# Replacements in a minibinder against YbeY

The target was the metal-dependent hydrolase YbeY from Devosiaceae.

Target sequence: MQINVKTENNAQTGLAFELEIDVIIADQRWLEKMDEADLNKLIRKAVLNAIEIANPAISGPGEISIVLSNDAHVQELNMQWRQIDKPTNVLSFSQIEPFAPLAGILGDIILSLETLENEAKNNQLAFSDHLSHLIVHGFVHILGYDHQNDKEADEMESLEIKILSNLRIANPYAD

Starting binder sequence: MSEEEKEKLKELKKEYQEKRKGIKDIDEKNKLLEELAIEILGEKYKDLKEILKPYLNVIGIRIKGSDQ

Every structure and binding effect described here was predicted by computation rather than measured.

## Round 1: I26V and I59F

Binder I26, in helix 2, lay against target F93, D108 and I110, while I59 in helix 3 had no lasting contact. For this binder, the pair was predicted to hinder binding, and the starting design remained the parent sequence.

The variant could not be placed reliably on the target. The shorter valine may have underfilled a largely hydrophobic patch, although its effect was not separated from that of I59F.

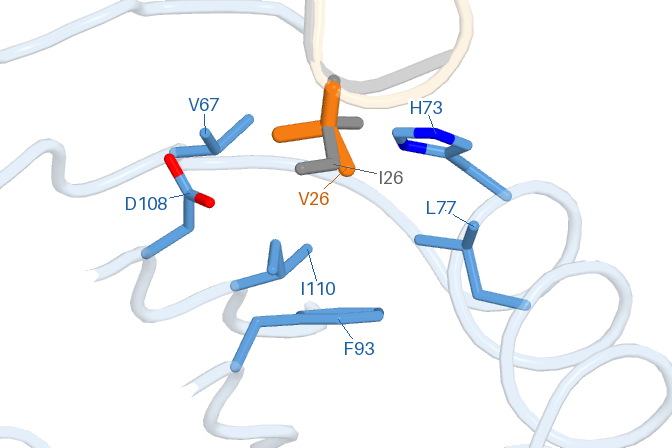
I26V near target F93, D108 and I110, with the old side chain gray, the new one orange and target residues blue. Throughout, dashed lines are the polar contacts of just the one model drawn; the discussion ignores those that don't recur across predictions.

## Round 2: N30Q

Binder N30, in helix 2, rested on target W81. Per the model, N30Q probably left recognition of the target intact, and it was not carried forward.

Glutamine kept that contact, added a hydrogen bond to target W81 and reached target F93. The cost of ordering a longer side chain may have offset these gains.

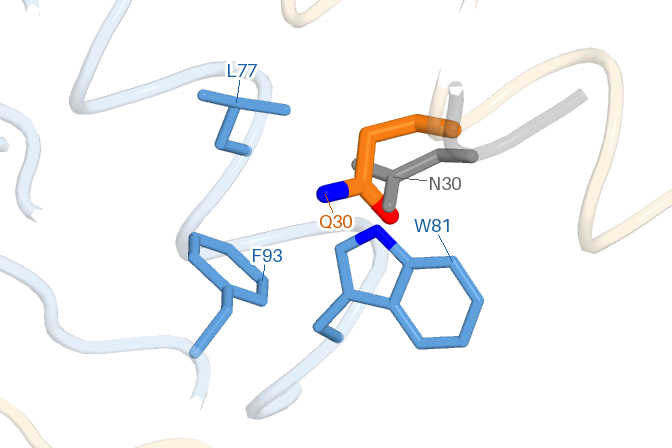
N30Q with target L77, W81 and F93.

## Round 3: K19R

Binder K19, in helix 1, made no consistent contact with the target. With K19R, the predicted hold of the binder on the target tightened, and this variant became the parent sequence.

Arginine found no steady partner either, but binder K49 now leaned on target Q80 and W81. Any benefit was presumably indirect, since contacts at position 19 did not explain it.

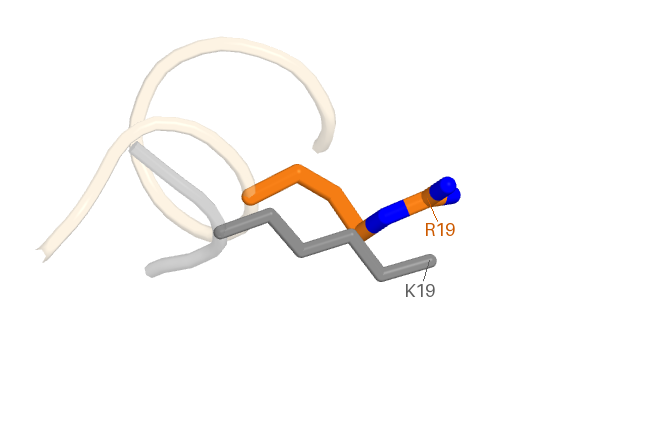
K19R, with no target residue near enough to be drawn.

## Round 4: K29E and E34I

In binder helix 2, K29 formed a salt bridge with target D108, and E34 hydrogen-bonded to target Q80. The binder with both replacements was expected to bind far less avidly than the parent sequence and was dropped.

No dependable binding mode emerged. K29E would put a negative charge beside the target aspartate, plausibly turning attraction into repulsion. E34I also removed a hydrogen-bonding group, so the loss could not be assigned to one site.

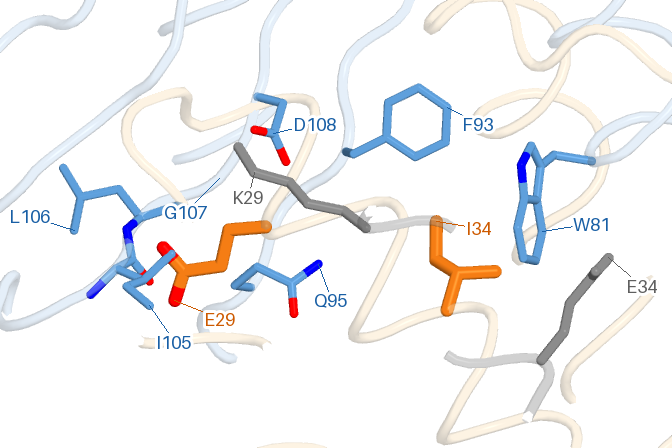
E34I and K29E laid onto the parent pose, near target W81, F93 and D108.

## Round 5: R20A, I26T, K49R and L52Q

Binder R20 touched target I105 and paired with D108, while binder I26 met target D108 and I110. In helix 3, K49 and L52 both contacted target W81, and K49 also hydrogen-bonded to the target Q80 backbone. In terms of predicted binding, the four replacements made the binder far inferior to the parent sequence, and none was kept.

The model settled on no clear arrangement. Alanine could not maintain the salt bridge, and threonine and glutamine brought polarity to formerly hydrophobic positions. Any of these changes may have contributed.

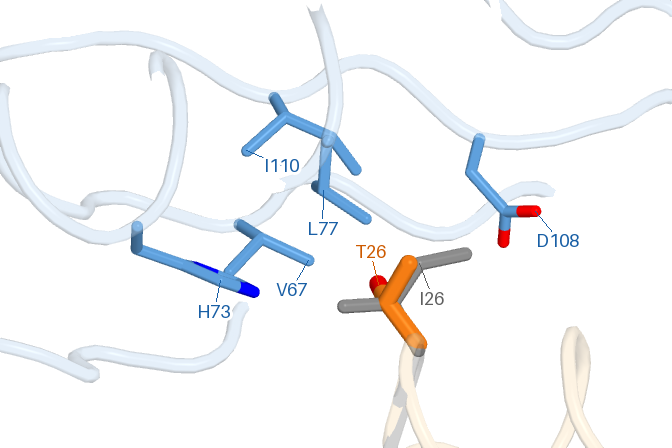
I26T with target V67, D108 and I110.

## Round 6: K49P

Binder K49, in helix 3, lay against target Q80 and W81 and hydrogen-bonded to the Q80 backbone. After K49P, the computed affinity for the target was lower, so the parent sequence stood.

The variant's placement was uncertain. Proline lacks both the reach of lysine and a backbone amide hydrogen, so in this sequence it may have removed contacts or disturbed the helix.

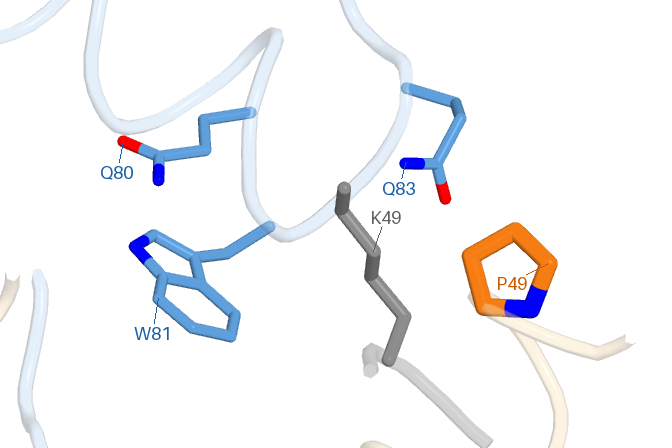
K49P laid onto the parent pose, beside target Q80, W81 and Q83.

## Round 7: Q17L and I40V

Binder Q17, in helix 1, hydrogen-bonded to the backbone of target Q95, whereas I40 in helix 2 had no regular partner on the target. For this binder, the pair helped predicted binding, and both replacements entered the parent sequence.

L17 nestled against target Q95 and I105, and V40 still made no steady contact. Binder K13 gained a hydrogen bond to the Q95 backbone, while binder Y16 lost its packing there. Leucine probably suited the nonpolar surface of I105, though it was never tested apart from I40V.

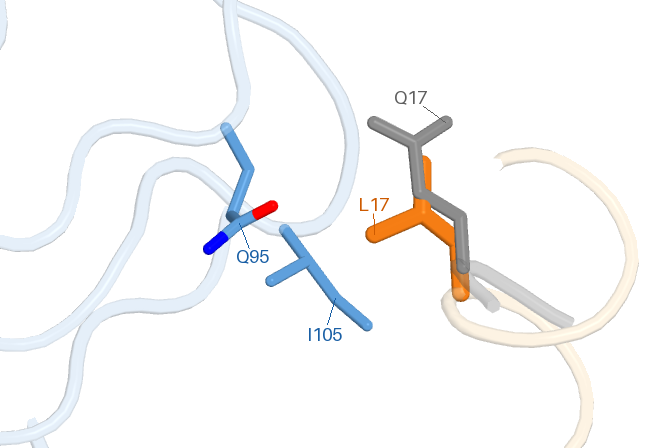
Q17L with target Q95 and I105.

## Round 8: E34R and D67E

Binder E34, in helix 2, now only grazed target Q80, and D67 in the C-terminal tail brushed target H147. Per the model, the pair probably left recognition of the target about as it was, and neither was retained.

R34 remained marginal, while E67 formed a salt bridge with target R82 and a hydrogen bond with target T88. Such polar contacts on a tail may barely repay the loss of mobility and bound water.

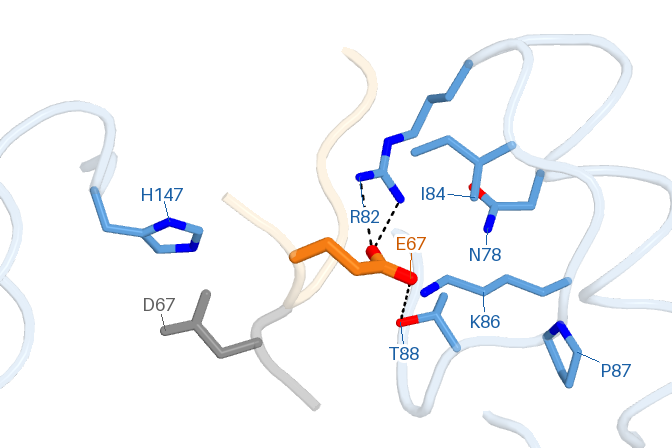
D67E with target R82, T88 and H147.

## Round 9: R62K

R62, on the binder's strand, paired backbone to backbone with target S94. It also lay against target S94 and P98 and hydrogen-bonded to S94 and the backbones of I96, H141 and I142. With R62K, the modelled hold on the target loosened, and arginine stayed.

Lysine kept no stable contact in this variant. Positive charge alone was apparently insufficient here, perhaps because a single amine could not reproduce the spread of hydrogen bonds from a guanidinium group.

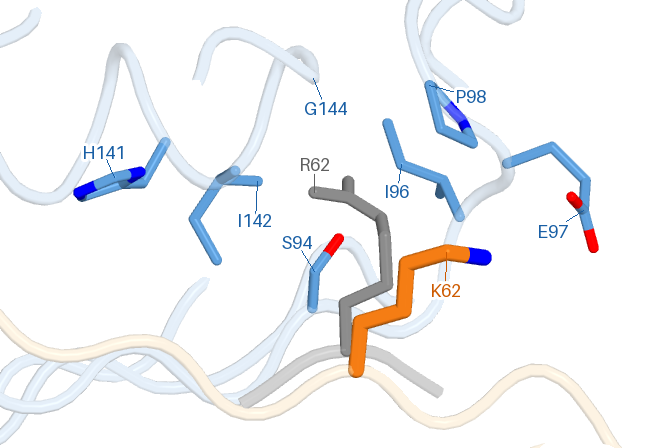
R62K with target S94, I96, P98, H141 and I142.

## Round 10: K21W, E50W, I61E and R62W

Binder K21, in a loop, and E50, in helix 3, skimmed target I105 and Q83, respectively. Binder I61 rested on target Q95, beside the R62 network around target S94. The variant was expected to bind far less avidly than the parent sequence and was set aside.

No convincing complex was obtained. Tryptophan at 62 probably could not replace arginine's hydrogen bonds, and I61E placed a charge at a packing position, but the four effects could not be separated.

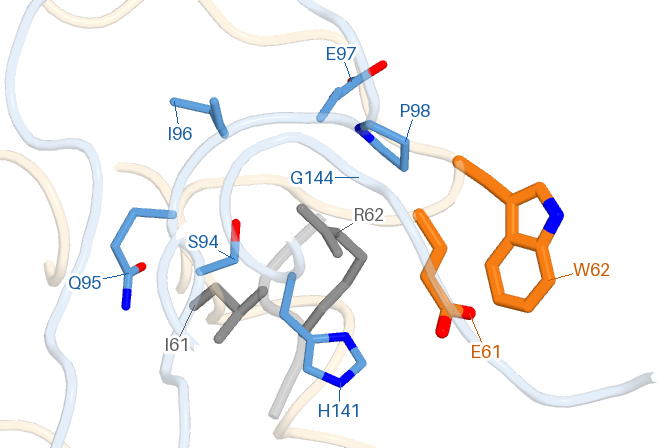
R62W and I61E laid onto the parent pose, near target S94, Q95 and P98.

## Round 11: L17M and G60D

Binder L17 contacted target Q95 and I105, while G60, in the loop before the strand, lightly touched target S94, Q95 and I96. In terms of modelled binding, the pair presumably made the binder inferior to the parent sequence, which was retained.

M17 preserved leucine's contacts, but the binder shifted. D60 formed a salt bridge with target R82 and hydrogen bonds with T88, H137 and H147. Binder I61 reached target N89 and H133, and binder S66 reached target E119. Losing glycine's flexibility may have forced a less favorable arrangement despite the new contacts.

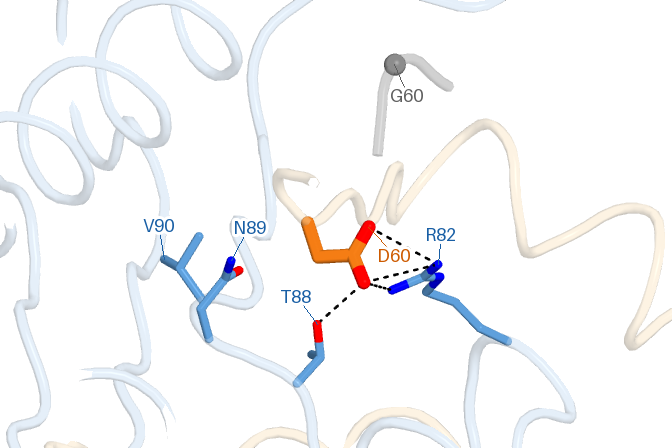
G60D near target R82, T88 and N89, with the old binder laid onto the new pose.

## Round 12: K49P

In the parent sequence that now carried L17 and V40, binder K49 only brushed target Q80 and Q83. After K49P, the predicted affinity was much lower, and the variant was discarded.

Again, no trustworthy placement was found. With so little lysine contact to lose, a disturbance of helix 3 in this sequence seemed the likelier cause.

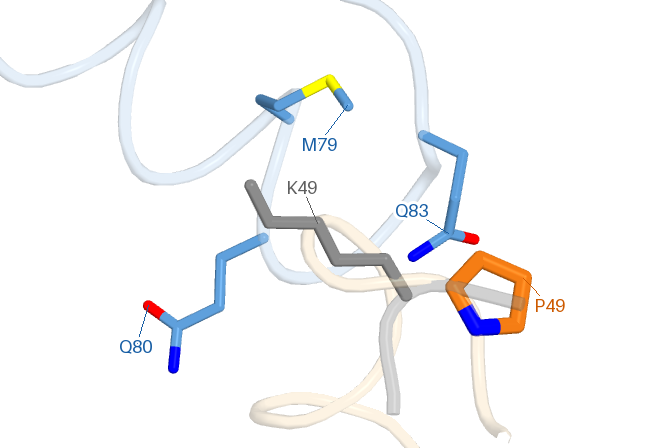
K49P laid onto the parent pose, beside target M79, Q80 and Q83.

## Round 13: R20Q, L33K, I61P and R62H

Binder R20 engaged target I105 and D108, and L33 in helix 2 lay on target W81. Binder I61 and R62 held the target segment around S94 and Q95. For this binder, the set was predicted to hinder binding severely and was not adopted.

The bound geometry was unresolved. Possible causes included the lost salt bridge, a charge replacing leucine against the tryptophan, a constrained backbone before the strand and histidine's shorter reach.

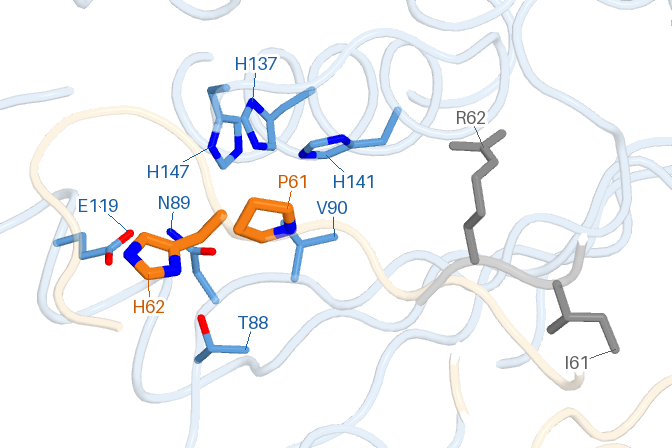
R62H and I61P laid onto the parent pose, with target N89, H137 and H141.

## Round 14: K24W, G60T, R62M and I63Y

Binder K24 touched target I24, and binder G60 and R62 lay by target S94. I63, on the strand, fitted against target W81, R82 and F93. Per the model, these replacements probably impaired recognition of the target greatly, leaving the parent sequence unchanged.

No reliable contacts could be read from the prediction. Methionine lacked arginine's side-chain donors, and tyrosine may have crowded the site that isoleucine filled, though the two loop replacements could also have mattered.

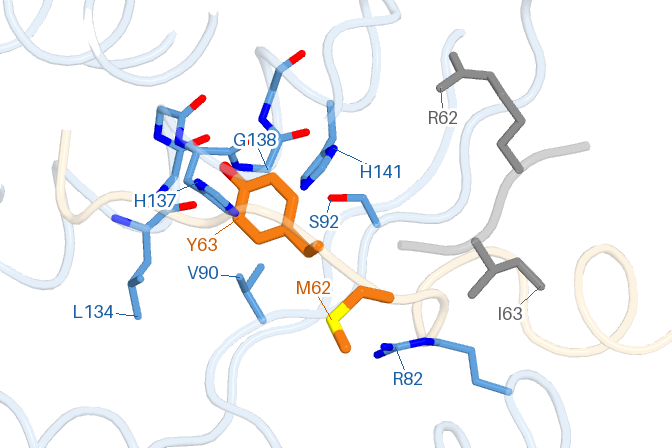
R62M and I63Y laid onto the parent pose, with target R82, S92, H137 and H141.

## Round 15: K24N

Binder K24, in the loop between helices 1 and 2, leaned on target I24 and had paired with target D22 in the starting design. With K24N, the predicted hold on the target loosened sharply, so lysine was kept.

The variant had no well-defined position on the target. Short, neutral asparagine probably supplied neither the aliphatic reach toward I24 nor the attraction to D22, and it may also have reshaped the loop.

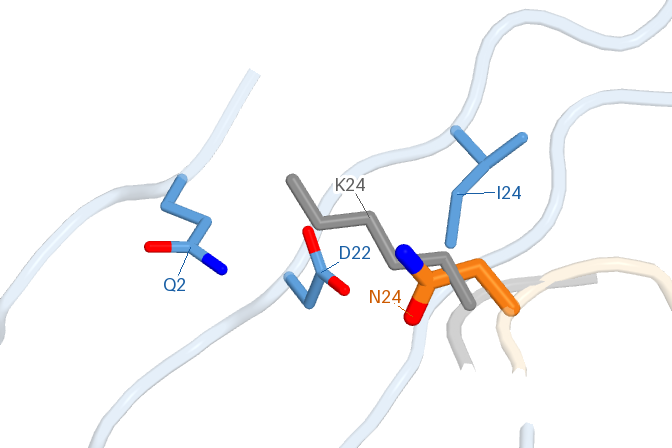
K24N laid onto the parent pose, near target Q2, D22 and I24.

## Round 16: K49P, I51L, P54A and R62K

In binder helix 3, K49 grazed target Q80 and Q83, while I51 and P54 had no persistent target contacts. Binder R62 held its network with target S94, I96, P98, H141 and I142. The binder with all four replacements was expected to bind far more avidly than the parent sequence, and all were carried forward.

The pose shifted. P49 met target Q83, and K62 kept the backbone pairing with target S94 and the contact with P98. L51 and A54 had no steady partners. Binder Y16 regained target Q95 and binder I26 reached target V67, while binder L17, D27 and L56 lost packing against target Q95, H73 and W81, respectively.

K49P and R62K had each been unfavorable alone. Removing the proline at 54, perhaps aided by I51L, may have let helix 3 accept one at 49 and reposition the strand, but no variant isolated this effect.

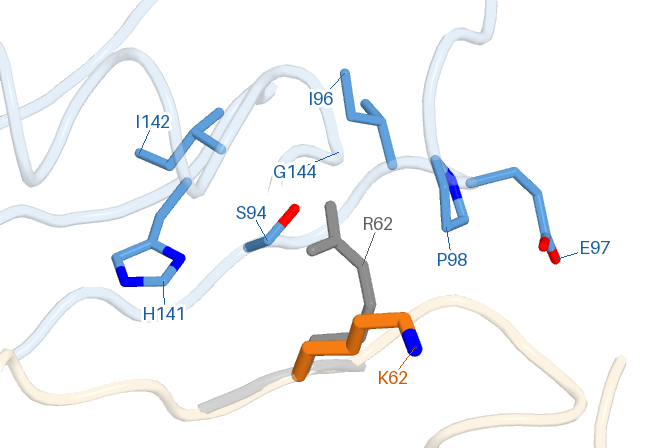
R62K with target S94, I96, P98 and H141.

## The resulting design

The round 16 variant was the best overall, with predicted binding far better than at the start and a confidently modelled interface. It carried Q17L, K19R, I40V, K49P, I51L, P54A and R62K.

Final sequence: MSEEEKEKLKELKKEYLERRKGIKDIDEKNKLLEELAIEVLGEKYKDLPELLKAYLNVIGIKIKGSDQ

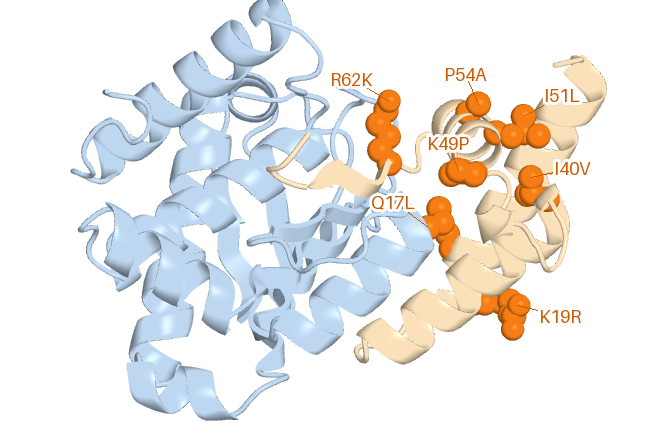
The final complex, with the target pale blue, the binder pale orange and side chains that differ from the start as orange spheres.

## What the predictions favored

The predictions favored long, positive binder side chains facing the target's aspartates: R20 and K29 at D108, and K24 near D22. Hydrophobic binder residues covered the nearby surface, with L17 on target I105, I26 on V67 and I110, and L33, L52 and I63 around W81. Binder K13 and Y16 added hydrogen bonds to target Q95, as binder N30 did to target Q80 and W81.

The favored strand paired its backbone at positions 62 and 64 with target S94 and S92, and binder K64 formed a salt bridge with target D146. Position 62 did best with a long, basic side chain: arginine with the original helix 3, or lysine alongside the altered one.

The predictions argued against asparagine at 24 and against introducing K49P or R62K alone. Less directly, because the evidence came from combined replacements, they disfavored an acid at 29, loss of charge at 20, smaller or polar residues at the hydrophobic positions and replacement of G60. Extra polar contacts at 30 and 67 brought no evident predicted gain.